Engineer: The target is a CBS domain protein from Nitrosopumilaceae: MSDSEKTKISINNFMTRNIKSIQSNTSVKDASKIMYESHIPSLVVQDSEEILGIVTYEDIAVALTIYENKPETEIKEIMSSPIISVKSDASILDAVELMLAKKIHELPVIDDGKIKGIISSTDLIVLLSMINEEHLYEVVRGQISK

The starting antibody Fv, numbered sequentially along each chain, is: VH: QVQLKESGPGLVAPSQSLSITCTVSGFSLKDRGINWVRQPPGKGLEWLGMIITERKKRYNSALKSRLSISKDNSKSQVFLKMNSLHTDDTARYYCARLYNNAMKYWGQGTTLTVSS VL: DIQMTQSPASLSASVGETVTITCRASGNIFGSLAWYQQKQGKSPQLLVYYGDNLADGVPSRFSGSGSGTQYSLKINSLQPEDFGSYYCQHYFTEFYTFGGGTKLEIK

Predicted complex (target, then binder):
């Protein structure tokens, strides 16, 4: 049996299900407007049923400042691709490890080739708020699995 | 529908350079990236590299000093260039396009023989 | 990069049998794994993506499973058209590494 049985709290209960998708030919300007007006930090980029990538505020900032792309630039040119994702039955630990390994804060959740939601560092912070200081200290020390 | 076709020189002498062209149809190269994979006779598949944009390319680390991938979006063509050929480079060369991160669409492949 | 160890290298089985091919990754690939079938003289064909998603048009006797570092392709009720070579491939890192392949031969 894997160690995941000892720490298996599935991301399915914690991910954001109300996600927004845009088409790959959406401009950076329009993508930014959607993110701002919806108060969301990322968008899934999807053409029909094909999931292509994710775009974040960081991607947009780098594109506009470092690479000096214009606001009319299509999102497919600047998005994070190929997409990095987890399945909905992944453990919280798997999601954390992946976020750390890839240095990302927004992780799409994909089952059967379809977007189910996004899990974020904020969602993980909410989870941590459920743990008192003594319990968190024991988790850090590796005692909680016992 | 989505189609890819490789074309190349067929036979090349050692120490020369190779250029293989992948011609695509049914999608725009501005919209999708292309992978290169080769298969020596009787052996397995070896990933060579990928081009997504001219600024976003990936190469097999063992081969990267000899490989270059480029594209011409207006001609719907992707180019694999390899320098300093040797007989171990004899293989069938494929281009492929991703769908949901897996190589769903493949060309028929083109055979390169490196022989003196 | 992450190495893929595919086993067995070759396998003989009779029509109607169930076979399992495995791949082990040298590190966690988080389900970022595909399986391909290649018949003699043909291009590879996608069977499975994301570890366990069956590609369109692939018979339901094929299934993928696994997580972390261990992944399997299972073929139930083997048919004559299933012989050929099978490859796993991860796409987790910047390098899309194939396993060594499994040659499936019908007895």

Analyst: Nothing here is measured in a lab; structures and outcomes alike are computed predictions.

Engineer: VH Arg32 forms salt bridges with target Asp47 and Glu50, while VL Phe92 lies against target Leu98 and Lys102. How would VH p.Arg32Ala/VL p.Phe92Asp change the interaction?

Analyst: It is predicted to weaken it, so the starting design remains our reference. VH Ala32 makes no lasting contact, and VL Asp92 trades packing and a backbone hydrogen bond for a salt bridge to target Lys102. Either loss could be responsible.

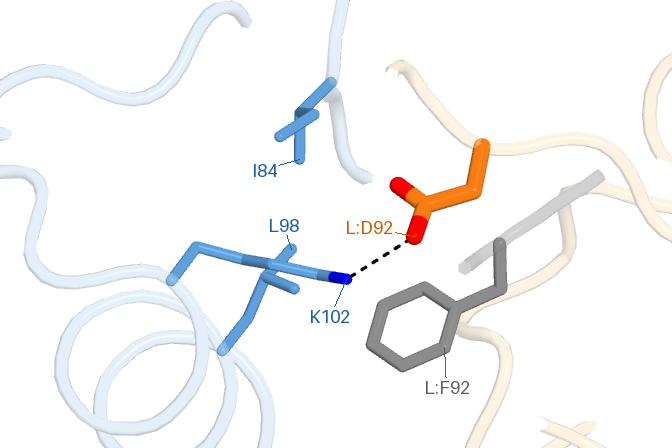
VL p.Phe92Asp, with the old side chain gray, the new one orange, and target Ile84, Leu98 and Lys102 blue. Throughout, dashed lines are the polar contacts of just the one model drawn; the discussion ignores those that don't recur across predictions.

Engineer: VH Asp31 pairs with target Lys76, and VL Asn53 hydrogen-bonds to target Lys87 and Asp112. Does VH p.Asp31Ser/VL p.Asn53Asp bind less or more avidly than the reference?

Analyst: More avidly, by prediction, and it becomes the reference. VH Ser31 rests against target Lys76 and hydrogen-bonds to its backbone. VL Asp53 forms a salt bridge with target Lys87 and bonds to the Asp112 backbone. These gains may outweigh having two acids close together.

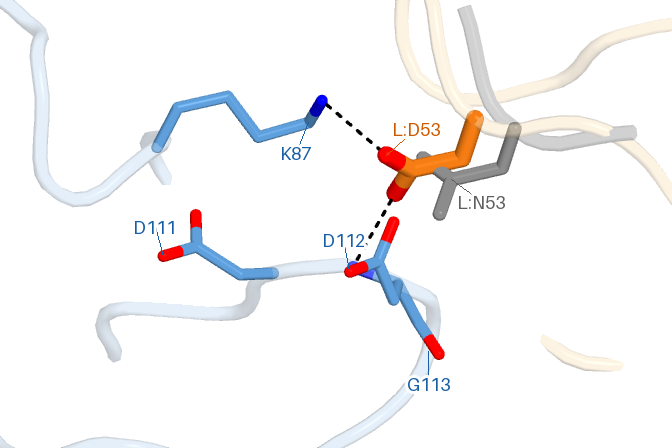
VL p.Asn53Asp beside target Lys87, Asp111, Asp112 and Gly113.

Engineer: VH Arg97 forms a salt bridge with target Glu50, and VH Asn101 hydrogen-bonds to the target's Ile83 backbone. Is it true that VH p.Arg97Lys/p.Asn101Lys binds more poorly?

Analyst: Yes, predicted binding is far poorer, and the reference stays. No reliable bound structure emerges. Lysine may be too long for the backbone contact, or a poor substitute for arginine's forked tip.

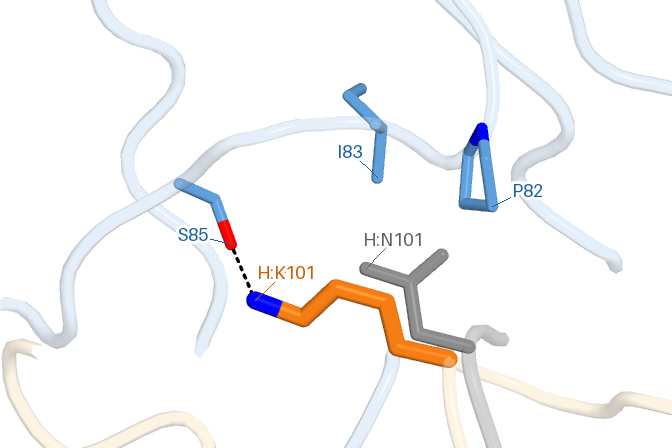
VH p.Asn101Lys with target Pro82, Ile83 and Ser85.

Engineer: VH Tyr99 leans on target Glu50, and VH Asn101 has that Ile83 bond. What is the impact of VH p.Tyr99Trp/p.Asn101Ser on binding strength?

Analyst: Computed strength is essentially unaffected, so the reference stands. Tryptophan keeps the packing and serine the backbone bond, suggesting that another aromatic and another small polar residue can do these jobs.

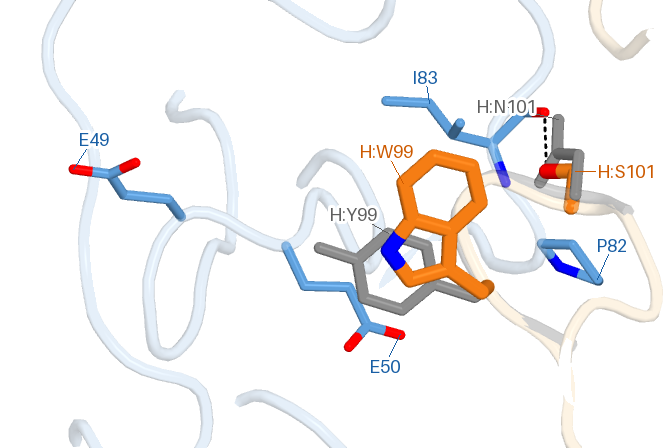
VH p.Tyr99Trp/p.Asn101Ser with target Glu49, Glu50, Pro82 and Ile83.

Engineer: VH Arg55 rests on target Tyr67, and VL Phe30 on the target's helical Glu97 and Leu98. How would VH p.Arg55Ile/VL p.Phe30Gln change the interaction?

Analyst: It is expected to weaken it greatly, and the mutant is dropped. Its placement is too uncertain to read contacts. Polar glutamine may cover the leucine poorly, though the arginine's loss could also matter.

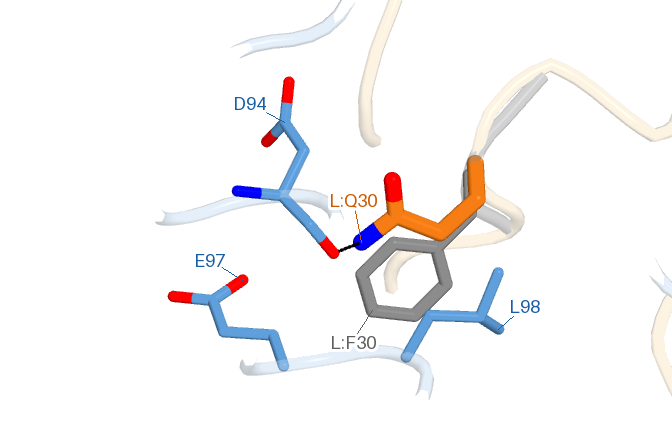
VL p.Phe30Gln with target Asp94, Glu97 and Leu98.

Engineer: VH Asn101 bonds to target Ile83, while VL Thr93 only grazes target Lys102. Does VH p.Asn101Asp/VL p.Thr93Val bind less or more avidly?

Analyst: Far less avidly in the prediction, leaving the reference unchanged. There is no dependable structure, but both charged replacements of VH Asn101 accompany large losses, whereas serine is tolerated. That site may need a neutral group, although neither mutation is isolated.

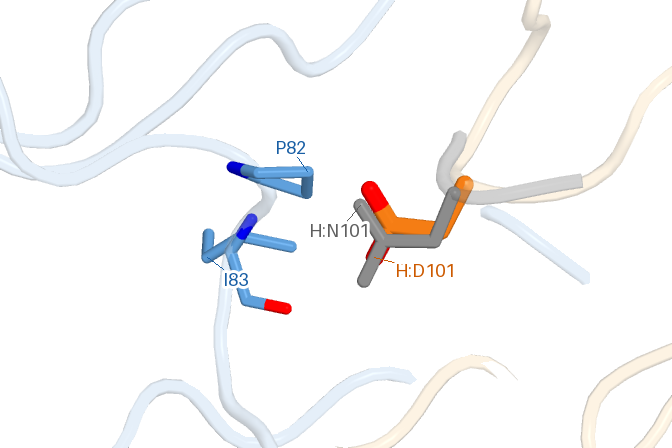
VH p.Asn101Asp with target Pro82 and Ile83.

Engineer: VH Arg32 bridges target Asp47 and Glu50, and framework VL Tyr49 brushes target Asp112 and Gly113. Is VH p.Arg32His/VL p.Tyr49Ser a poorer binder?

Analyst: No, modelled binding is comparable, and the reference stays. VH His32 hydrogen-bonds to target Glu50 and retains packing against Leu52, so the salt bridges appear replaceable here.

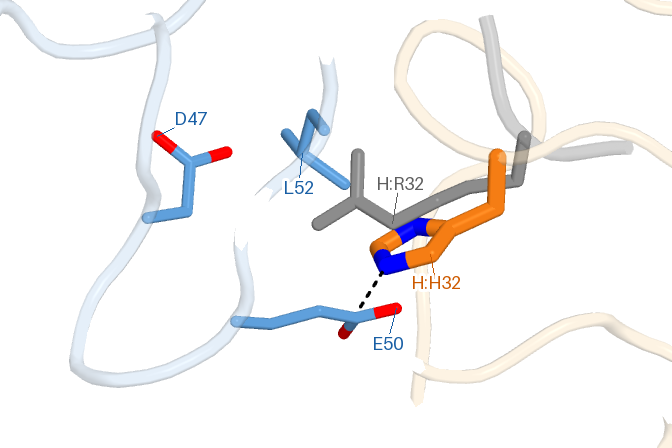
VH p.Arg32His with target Asp47, Glu50 and Leu52.

Engineer: In CDR-H2, VH Thr53 skims target Glu77, and VH Lys56 hydrogen-bonds to target Ser81 and the Met79 backbone. What does VH p.Thr53Asn/p.Lys56Asn do to binding strength?

Analyst: Predicted strength increases, making this the reference. VH Asn53 makes only glancing contact, while VH Asn56 bonds to the target's Ser81 backbone, and VH Lys30 gains a salt bridge to target Glu74. A short amide may suit this target loop, but the two mutations cannot be separated.

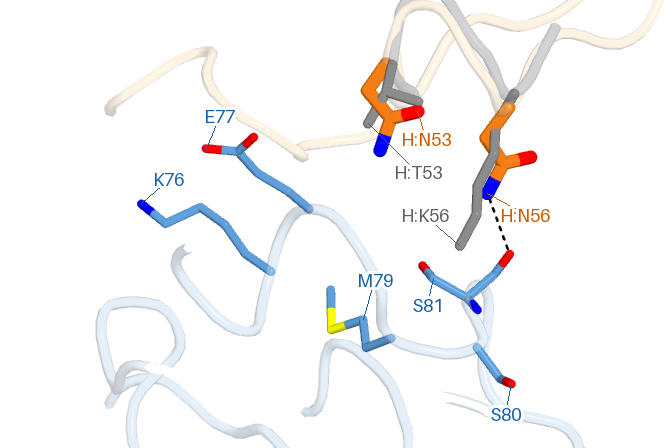
VH p.Thr53Asn/p.Lys56Asn with target Lys76, Glu77, Met79, Ser80 and Ser81.

Engineer: VH Leu98 hardly reaches target Glu50 and Pro82, and VL Asn28 grazes target Glu97. How would VH p.Leu98Ile/VL p.Asn28Arg change the interaction?

Analyst: It would weaken it, by prediction, so neither mutation is kept. Isoleucine remains marginal, and VL Arg28 gains salt bridges to target Asp94 and Glu97. However, VH Lys30 loses its bridges and VH Ser31 its backbone bond, perhaps reflecting a shift in how the antibody sits.

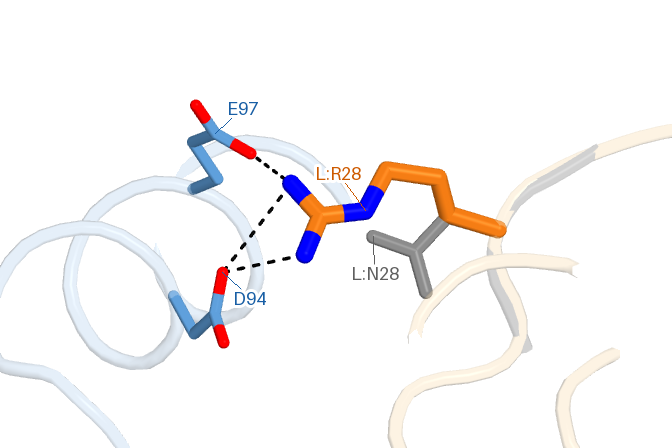
VL p.Asn28Arg with target Asp94 and Glu97.

Engineer: VH Arg32 engages target Asp47, Glu50 and Leu52, and VH Arg55 meets target Tyr67. Does VH p.Arg32Asn/p.Arg55Trp bind less or more avidly?

Analyst: Much less avidly, as modelled, and the reference holds. Tryptophan still lies on target Tyr67, but asparagine scarcely reaches Glu50 and Leu52. It may be too small to preserve the contacts that histidine manages.

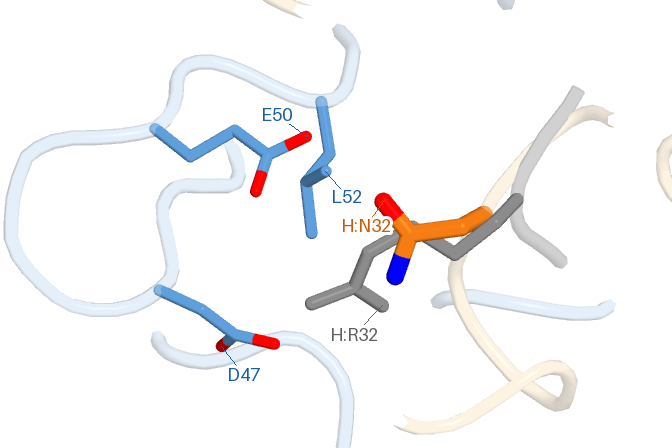
VH p.Arg32Asn with target Asp47, Glu50 and Leu52.

Engineer: VH Arg32 has those same partners, and VH Asn56 bonds to the target's Ser81 backbone. Would you say VH p.Arg32Tyr/p.Asn56Arg binds more poorly?

Analyst: Yes, computed binding is far poorer, so the reference stays. Tyrosine hydrogen-bonds to target Glu50 and touches Leu52, much as histidine does, so those contacts don't explain the drop. Its bulk may matter, or the cost may lie with VH Arg56, which bonds to the target's Met79 backbone instead.

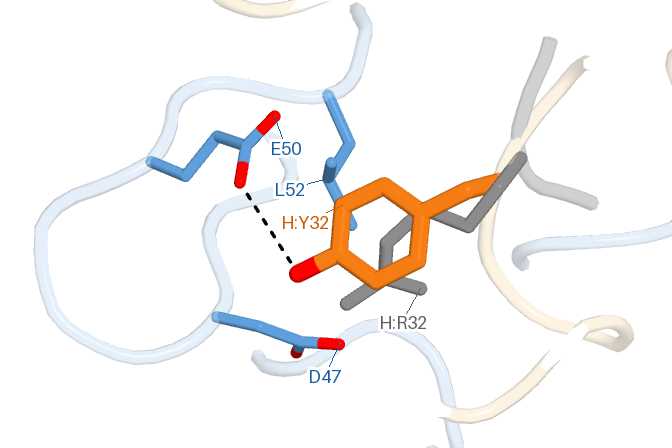
VH p.Arg32Tyr with target Asp47, Glu50 and Leu52.

Engineer: VH Arg58 hydrogen-bonds to the target's Ser81 backbone, and VH Tyr99 covers target Glu50. What is the impact of VH p.Arg58Phe/p.Tyr99Leu?

Analyst: Predicted binding strength falls sharply, and the mutant is set aside. Phenylalanine cannot make that bond and merely brushes target Pro82, while leucine still contacts Glu50. Losing the bond or the tyrosine ring could account for it.

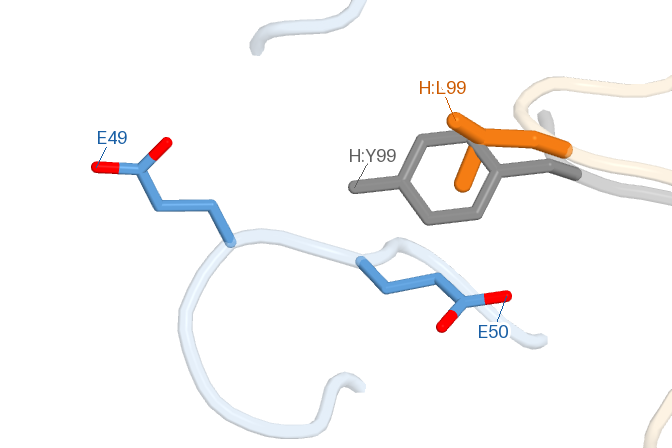
VH p.Tyr99Leu with target Glu49 and Glu50.

Engineer: VH Lys30 forms salt bridges with target Glu74 and Glu77, while VL Ser32 has no consistent partner. How would VH p.Lys30Ser/VL p.Ser32His change the interaction?

Analyst: It is predicted to strengthen it, and this becomes the reference. VH Ser30 hydrogen-bonds to target Lys76. VL His32 settles against target Ile84 and bonds to the Ser85 backbone. Filling that unused space may help outweigh the lost bridges, though neither mutation is tested alone.

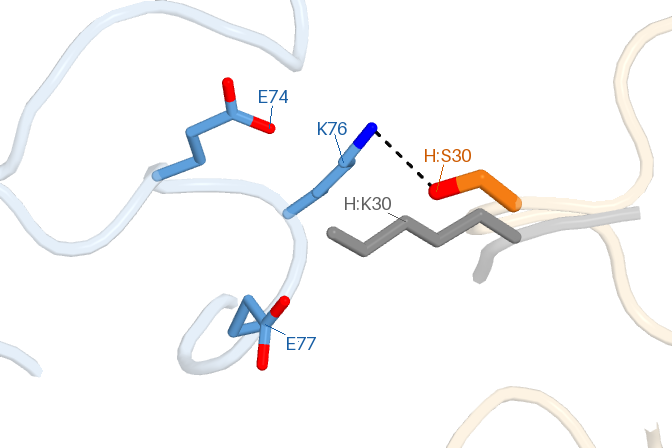
VH p.Lys30Ser with target Glu74, Lys76 and Glu77.

Engineer: VH Asn53 skims target Lys76 and Glu77, and VL Glu94 makes no stable contact. Does VH p.Asn53Ala/VL p.Glu94Asp bind less or more avidly?

Analyst: About equally, by prediction, so the reference stands. Two hydrogen bonds to the target backbone disappear elsewhere, but both mutated positions remain peripheral, which probably explains their tolerance.

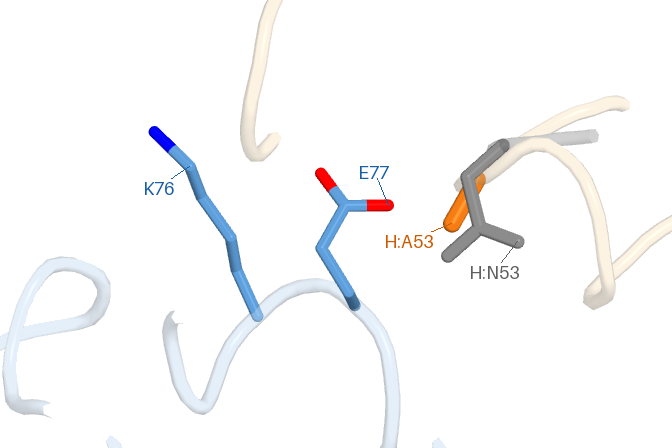
VH p.Asn53Ala with target Lys76 and Glu77.

Engineer: VH Asn56 bonds to target Ser81, and VL Tyr50 holds target Lys87 through packing and a backbone hydrogen bond. Is it true that VH p.Asn56Asp/VL p.Tyr50His binds more poorly?

Analyst: No, expected binding is comparable, and the reference is retained. Aspartate loses the bond to target Ser81, while histidine keeps the Lys87 contacts and adds a hydrogen bond to target Ser85. The effects may cancel.

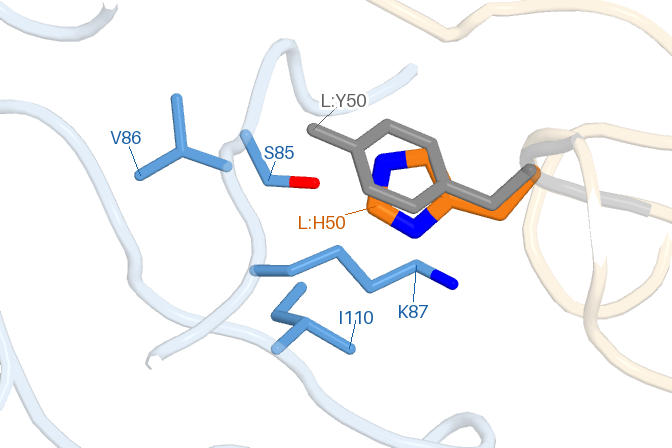
VL p.Tyr50His with target Ser85, Val86, Lys87 and Ile110.

Engineer: Which design comes out best?

Analyst: The one carrying VH p.Lys30Ser/p.Asp31Ser/p.Thr53Asn/p.Lys56Asn and VL p.Ser32His/p.Asn53Asp. Its interface is confidently modelled, and its predicted binding is far better than at the start: VH: QVQLKESGPGLVAPSQSLSITCTVSGFSLSSRGINWVRQPPGKGLEWLGMIINERNKRYNSALKSRLSISKDNSKSQVFLKMNSLHTDDTARYYCARLYNNAMKYWGQGTTLTVSS VL: DIQMTQSPASLSASVGETVTITCRASGNIFGHLAWYQQKQGKSPQLLVYYGDDLADGVPSRFSGSGSGTQYSLKINSLQPEDFGSYYCQHYFTEFYTFGGGTKLEIK

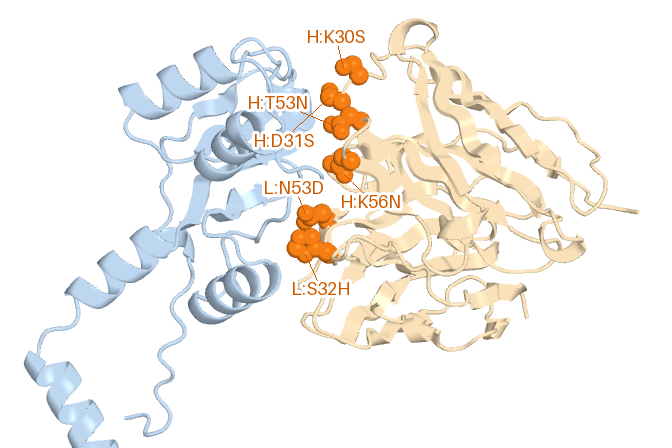
The whole final complex, with the target pale blue, the binder pale orange and the side chains changed from the start as orange spheres.

Engineer: What does this target want from a binder?

Analyst: With the caution that every mutation comes paired, the predictions favor VH Arg32 and Arg97 at the acidic patch around target Glu50, with histidine tolerated at VH 32 and an aromatic at VH 99. They favor hydrogen bonds to the target backbone from Ser81 to Ser85, supplied by VH Asn56, VH Arg58, a small neutral polar residue at VH 101, and VL His32.

They also favor serines at VH 30 and 31 beside target Lys76, aspartates at VL 52 and 53 for target Lys87, VH Arg55 against target Tyr67, and VL Phe30 and Phe92 over target Leu98. They argue against charge at VH 101, alanine, asparagine or tyrosine at VH 32, and giving up aromatic packing. An added salt bridge is no assurance of better predicted binding.